# Designing a minibinder for a Luteitalea DUF306 protein

How can a small helical protein grip a surface where greasy side chains lie among charged and polar ones? Covering the former is favorable, but burying the latter without partners is costly. The target here is a DUF306 domain-containing protein from Luteitalea sp.

Target sequence: MRSATGTMISIAGGLALAGALAASCGNAPTIPQGRPEPVEPGLWGGQQARLTVTANGGTVEYDCGHGGIDQPIATDADGRFVATGWHVQEQGGAVREGAADQKLAARYVGRVRNDDMTLSVELTESGTKLGTFSLEHGKPVRLVKCR

Starting binder: SIDGYSPDESAIIDRIWRDGFAEFLRRQGIPYDPADPAAKSPERASFDFFADPDFERFLREKFEELDRAVAAYRAARQ

The two are predicted to dock like this:
């Protein structure tokens, strides 16, 4: 008599019901809502690169080259940005080469967090990686230009 | 490739952004020369991209398109 009563209440225990309730509540995803944000205008400096951001794009200086970003630079909610533009490989002073001012198509990809940026640059036709640069907003930089 | 993307994924990303921005300019009636993409017409130089709600929508759509295209490419390689 008492054992049968105790067994039925334990088996009927809301354990299964409580588990089901918790599972239904815990699986609701939030809808990500992010407004794209402009990358802060101005100087972003690193050891081997200097990016200047404007409202309509940007310019990049390197030791042995320079480039341009041909579209406004904005980040998604995770701080990622993508932009396209061009790059010019600069020649040394004493050696004469052919097309010294040829603009090569380039892709600029990066991530911004606070005042820090990573910027990765690739020439799109050759697949040549120019590098990945760590830049800081407002940081002055001294480049050693090729001669 | 850049930021953990393979070379094929990088090419997809470049096409989406390069073609997407050209299409945005076309729809706005802003002159664009694919042979000289660095040249800025007076219309382009004066356009206030970050104040324009159509440009904000363009950016949201391009980031979503990029993620969708990369995810589809990766799934097809399974």
């Amino acid at each position: 008599m008492r054992s049968a009563t105790g067994t039925m209440i334990s088996i009927a225990g809301g354990l299964a019901l409580a588990g089901a309730l918790a599972a239904s509540c815990g699986n609701a995803p939030t809808i990500p809502q992010g407004r794209p944000e402009p990358v802060e205008p101005g100087l972003w400096g690193g050891q081997q690169a200097r990016l200047t951001v404007t409202a309509n794009g940007g310019t990049v200086e390197y030791d042995c080259g320079h480039g341009g970003i041909d579209q406004p630079i904005a980040t998604d909610a995770d701080g990622r940005f993508v932009a396209t533009g061009w790059h010019v490989q600069e020649q040394g002073g004493a050696v004469r080469e052919g097309a010294a001012d040829q603009k090569l198509a380039a892709r600029y990809v990066g991530r911004v967090r606070n005042d820090d940026m990573t910027l990765s640059v690739e020439l799109t036709e050759s697949g040549t990686k120019l590098g990945t640069f760590s830049l800081e907003h407002g940081k002055p930089v001294r480049l050693v230009k090729c001669r | 490739s850049i930021d953990g993307y393979s070379p094929d994924e990088s090419a997809i990303i470049d096409r989406i952004w390069r073609d997407g921005f050209a299409e945005f300019l076309r729809r706005q009636g802003i002159p664009y020369d694919p042979a000289d993409p660095a040249a800025k017409s007076p219309e382009r130089a004066s356009f206030d991209f970050f104040a324009d709600p159509d440009f904000e929508r363009f950016l949201r759509e391009k980031f979503e398109e990029l993620d969708r295209a990369v995810a589809a490419y990766r799934a097809a390689r399974q």

All structures and outcomes below are computed, not measured. Each candidate is compared with the reference, the best design so far. Residues belong to the binder unless assigned to the target.

## Candidate 1

What does the loop swap A38G do?

Result: The modelled interface improves. Ala38 rests against target Trp86, whereas Gly38 only grazes target Asp70. Nearby, Pro37 gains contact with that aspartate, and Lys40 and Arg44 reach target Asn56. Removing the methyl group may let the loop settle differently. A38G enters the reference.

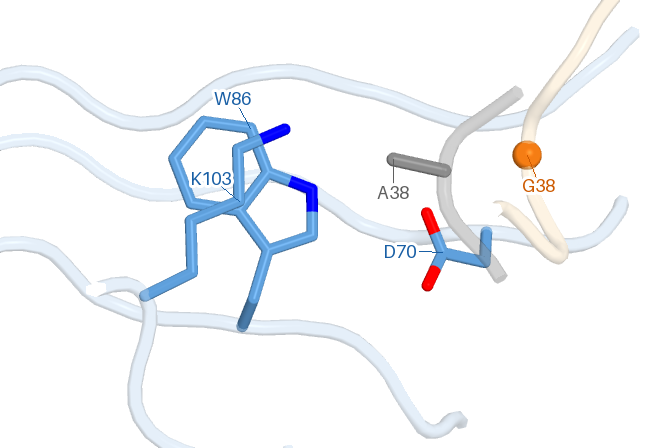
A38G beside target Asp70, Trp86 and Lys103, with the old side chain gray, the new orange and the target blue. These views use one predicted model apiece and draw its polar contacts as dashes; the text goes by what most predictions agree on, which may be fewer bonds.

## Candidate 2

How do F55Y and F63M, both in helix 3, fare?

Result: Predicted binding is far weaker, and no reliable pose emerges. In the reference, Phe55 lies on target Pro72, while Phe63 covers target Thr75, Asp76, Arg80 and Phe81. Either an added hydroxyl or a lost ring could disturb this packing.

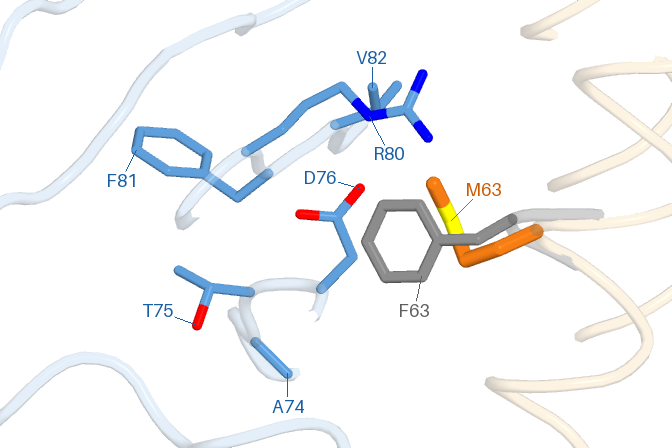
F63M overlaid on the earlier pose, near target Thr75, Asp76, Arg80 and Phe81.

## Candidate 3

What follows from R44Y in helix 2?

Result: Predicted affinity holds steady. Like arginine, tyrosine hydrogen-bonds to the backbone of target Asn56 and Asp70, although another bond to Asn56 gives way to packing. The positive charge seems dispensable. Arg44 stays.

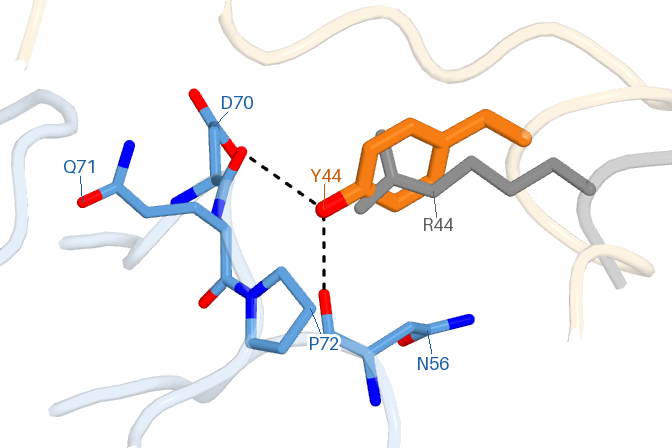
R44Y with target Asn56, Asp70, Gln71 and Pro72.

## Candidate 4

Does the loop swap F47Y matter?

Result: It is predicted to be harmless. Phe47 has no lasting target contact and Tyr47 merely brushes target Asn56, so the hydroxyl apparently has little to do. The reference stands.

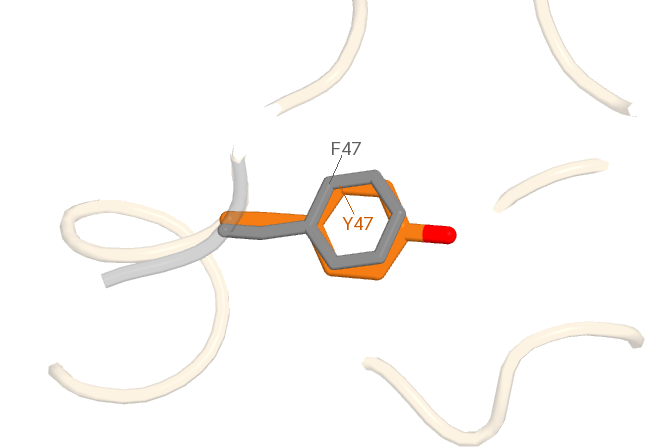
F47Y, with no target residue close enough to draw.

## Candidate 5

What happens with P7S in helix 1 and A45D in helix 2?

Result: The modelled interaction gets stronger. Neither original residue holds a steady contact, and Ser7 and Asp45 only skim target Arg107 and Asn56, respectively. Ile2 and Tyr5 gain packing on the target's strands, while the Pro37 and Lys40 contacts from candidate 1 disappear. These shifts do not clearly explain the gain or credit either swap. Both are carried forward.

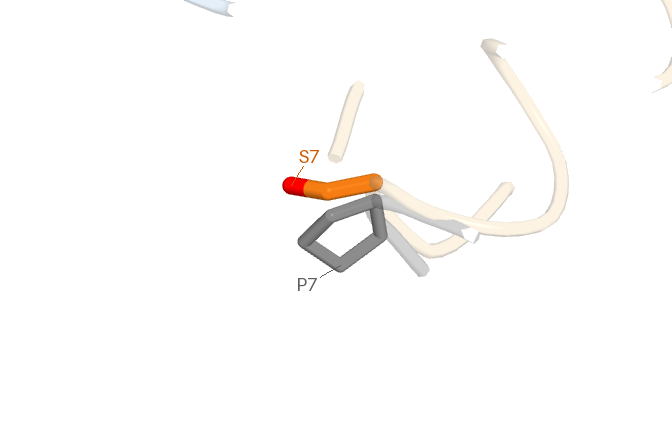
P7S with the old binder overlaid on the new pose, and no target residue close enough to draw.

## Candidate 6

What comes of I2Y in the opening loop with F21Q in helix 1?

Result: The modelled interface deteriorates sharply, leaving no dependable pose. Ile2 ordinarily nestles against target Val109, Ser120 and Glu122, and Phe21 against target Gln71 and Pro72. Tyrosine may be too bulky, or glutamine a poor substitute for a ring.

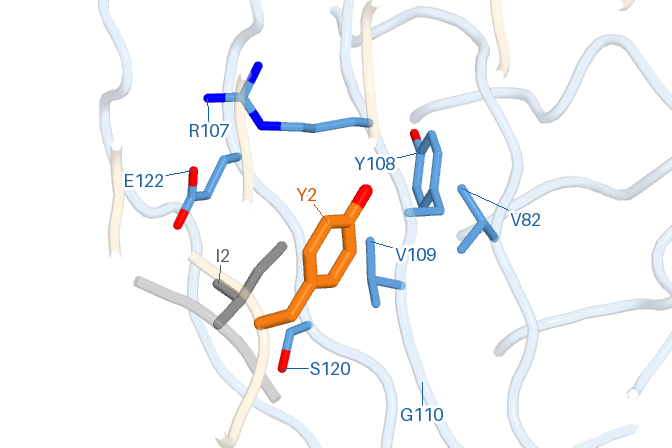
I2Y overlaid on the earlier pose, near target Val109, Ser120 and Glu122.

## Candidate 7

How does I13V in helix 1 fare alongside the loop swap G38H?

Result: Predicted affinity falls steeply. Val13 packs on target Val82, which Ile13 only grazes. His38 hydrogen-bonds to target Asp70 and meets target Gly85 and Trp86, but glycine's backbone bond to target Lys103 is gone. Together with candidate 1, this suggests that position 38 prefers no side chain, though I13V may contribute.

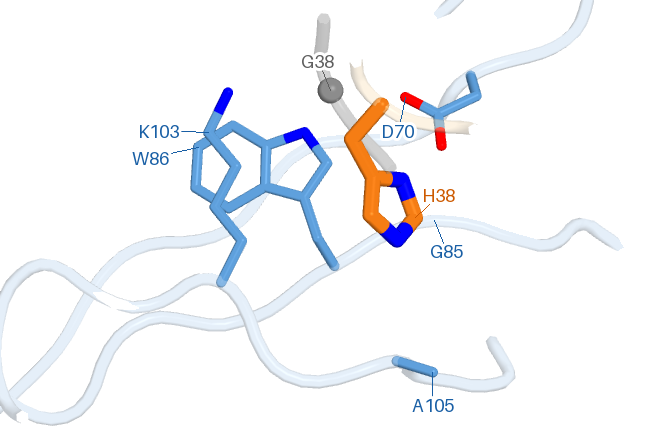
G38H among target Asp70, Gly85, Trp86 and Lys103.

## Candidate 8

What is the effect of S10D and F21Y in helix 1?

Result: Predicted binding is weaker. Ser10 rests on target Arg107. Asp10 adds salt bridges to it and to target Lys129, but sits close to the like-charged target Glu122. Tyr21 keeps the ring's packing and bonds to the backbone of target Asp70, while Ile2, Asp3 and Tyr5 lose contacts. Repulsion and the cost of shedding water may outweigh the new bonds.

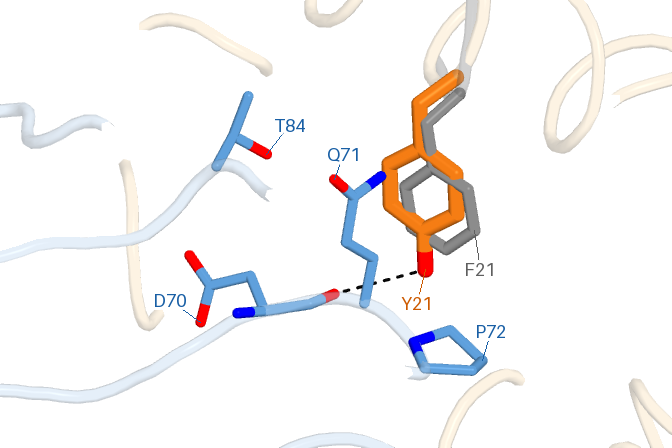
F21Y beside target Asp70, Gln71, Pro72 and Thr84.

## Candidate 9

Where do D45L in helix 2 and R60E in helix 3 lead?

Result: The pair is predicted to be very harmful, and the pose becomes uncertain. In the reference, Asp45 brushes target Asn56 and Arg60 lies along target Arg35 and Pro36. Glutamate might seem a natural partner for Arg35, but it could forfeit that packing. The two swaps cannot be separated.

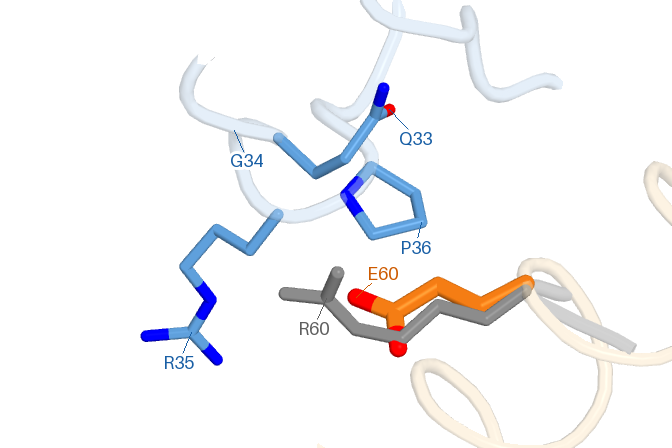
R60E overlaid on the earlier pose, near target Arg35 and Pro36.

## Candidate 10

What does S1K do at the amino terminus?

Result: The modelled interaction gets weaker. Ser1 makes a backbone hydrogen bond to target Lys129, whereas Lys1 finds no stable partner. Ile2 and Asp3 also lose hold of target Val109. Repulsion between the lysines may lift this end away.

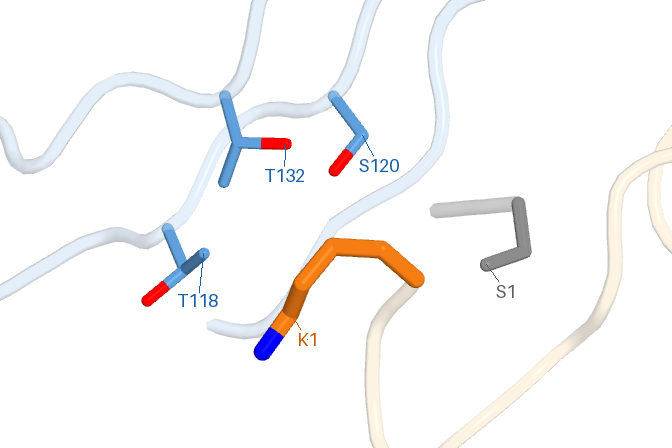
S1K with the old binder overlaid on the new pose, near target Thr118, Ser120 and Thr132.

## Candidate 11

How do W17A and F21H in helix 1 compare with the reference?

Result: Predicted binding is essentially unchanged. Ala17 gives up tryptophan's packing and hydrogen bond at target Val82, but bonds to target Gln71 through its backbone. His21 stays on Gln71, leaves target Pro72 and bonds to the backbone of target Asp70. Ile13 and Lys62 gain contacts with Val82, perhaps compensating. Neither swap is kept.

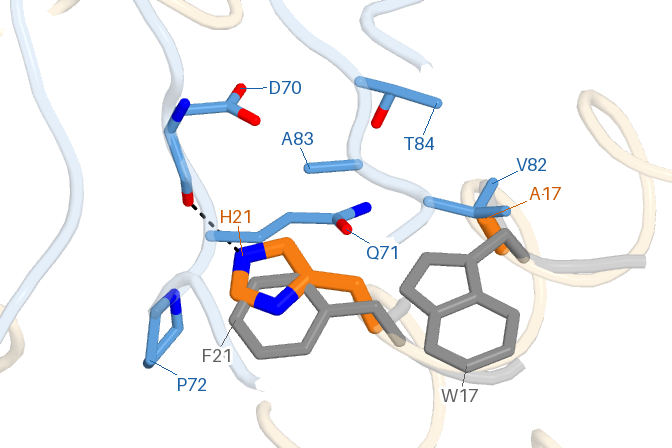
W17A and F21H with target Asp70, Gln71, Pro72 and Val82.

## Candidate 12

What does the loop swap F50W bring?

Result: Predicted affinity rises. Phe50 touches target Pro38, Pro72 and Ala74. Trp50 keeps these, extends to target Glu37, Ala55 and Ile73, and hydrogen-bonds to the Ala55 backbone. The larger indole probably fills this largely nonpolar patch better while supplying a donor that phenylalanine lacks. F50W joins the reference.

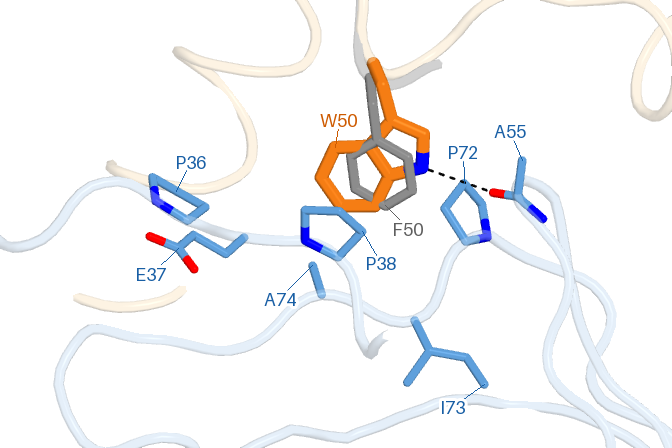
F50W among target Glu37, Pro38, Ala55, Pro72, Ile73 and Ala74.

## Candidate 13

What results from L59F in helix 3?

Result: The modelled interface is about as good as before. Phenylalanine retains leucine's contacts with target Pro36 and Ala74 and spreads to target Gly34, Arg35, Thr75 and Asp76. However, Trp50 loses packing on target Ala55, and Arg60 on target Pro36, possibly cancelling the benefit. Leu59 remains.

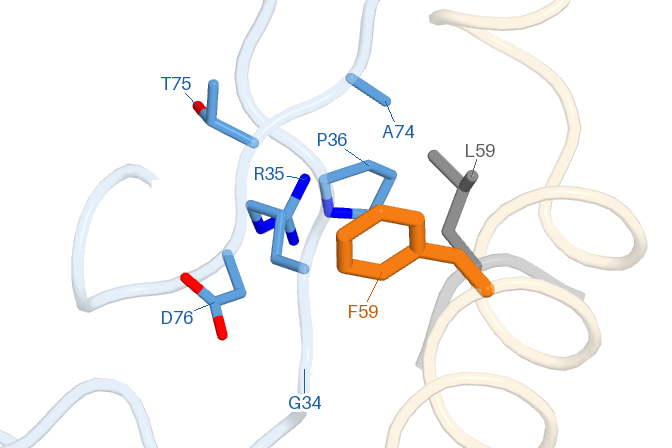
L59F with target Gly34, Arg35, Pro36, Ala74, Thr75 and Asp76.

## Candidate 14

What does F21Y in helix 1 do alone?

Result: It is predicted to be harmless. Both rings lie on target Gln71 and Pro72. This points to S10D as the likelier problem in candidate 8, although the reference has since changed. Phe21 stays.

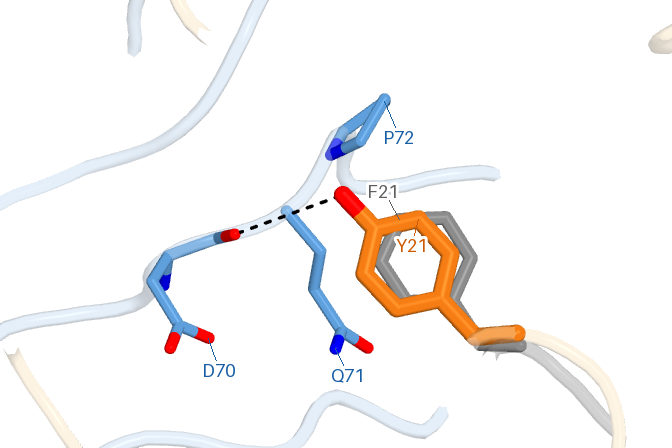
F21Y beside target Asp70, Gln71 and Pro72.

## Candidate 15

Does E64D in helix 3 make a difference?

Result: Predicted affinity stays level. Neither acid keeps contact with the target, so shortening the side chain presumably goes unnoticed. The reference is unchanged.

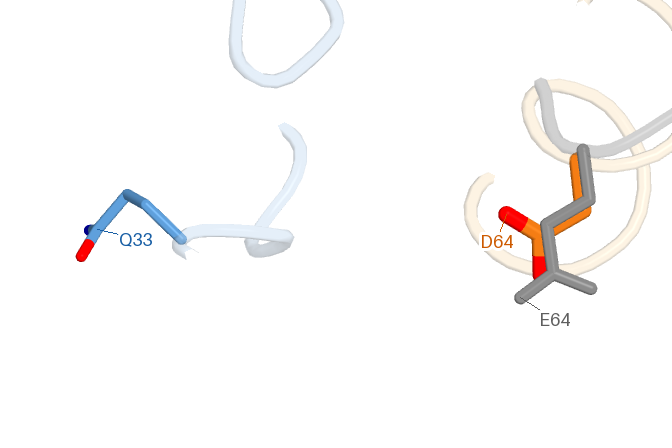
E64D with target Gln33.

## Candidate 16

How does the loop swap F49E fare?

Result: Predicted binding is much weaker, with no trustworthy pose. Phe49 sits against target Asn56 and Pro72. Glutamate removes that ring and probably puts charge where nonpolar packing is needed. Phe49 is retained.

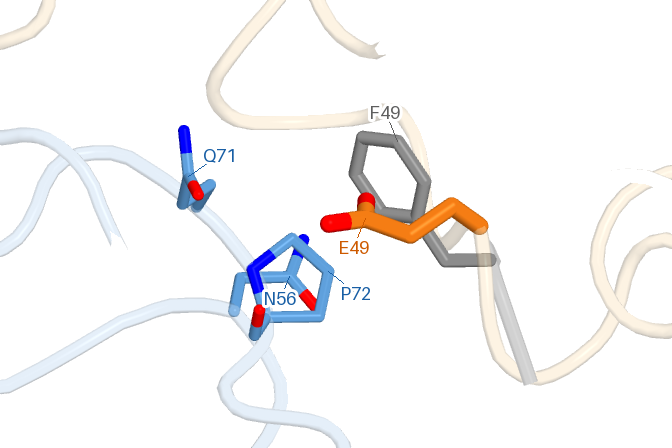
F49E overlaid on the earlier pose, near target Asn56, Gln71 and Pro72.

## What this target wants

The best design is candidate 12, carrying P7S, A38G, A45D and F50W. Its interface is modelled with confidence, and its predicted binding is far stronger than the starting binder's.

Final binder: SIDGYSSDESAIIDRIWRDGFAEFLRRQGIPYDPADPGAKSPERDSFDFWADPDFERFLREKFEELDRAVAAYRAARQ

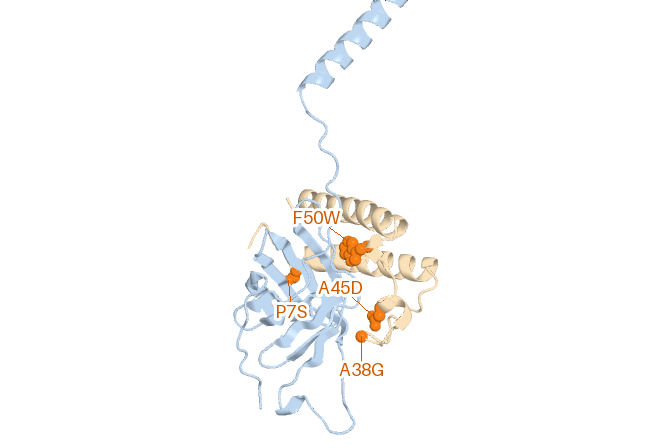
The final complex, with the target pale blue, the binder pale orange and changed side chains as orange spheres.

The predictions favor aromatic rings around target Pro72, most clearly Phe49 and Trp50, joined by Phe55 and either phenylalanine or tyrosine at 21. Leu59 and Phe63 extend this nonpolar cover over target Pro36 and Ala74. Ile13 and Trp17 cover target Val82, though Trp17 can be replaced alongside F21H.

Around that core, the models favor glycine at 38, whose backbone bonds to target Asp70 and Lys103, and the pairing of Ser7 with Asp45. In the final model, these reach target Glu122 and Asn56, respectively, and Asp14 forms a salt bridge with target Arg107. Positions 44, 47 and 64 tolerate the swaps tried.

The predictions argue against glutamate at 49 and lysine at 1 and, less directly, against aspartate at 10 or bulk at 38. The paired swaps at 55 and 63, 2 and 21, and 45 and 60 are also disfavored, with individual blame unresolved. Extra contacts alone do not ensure stronger predicted binding.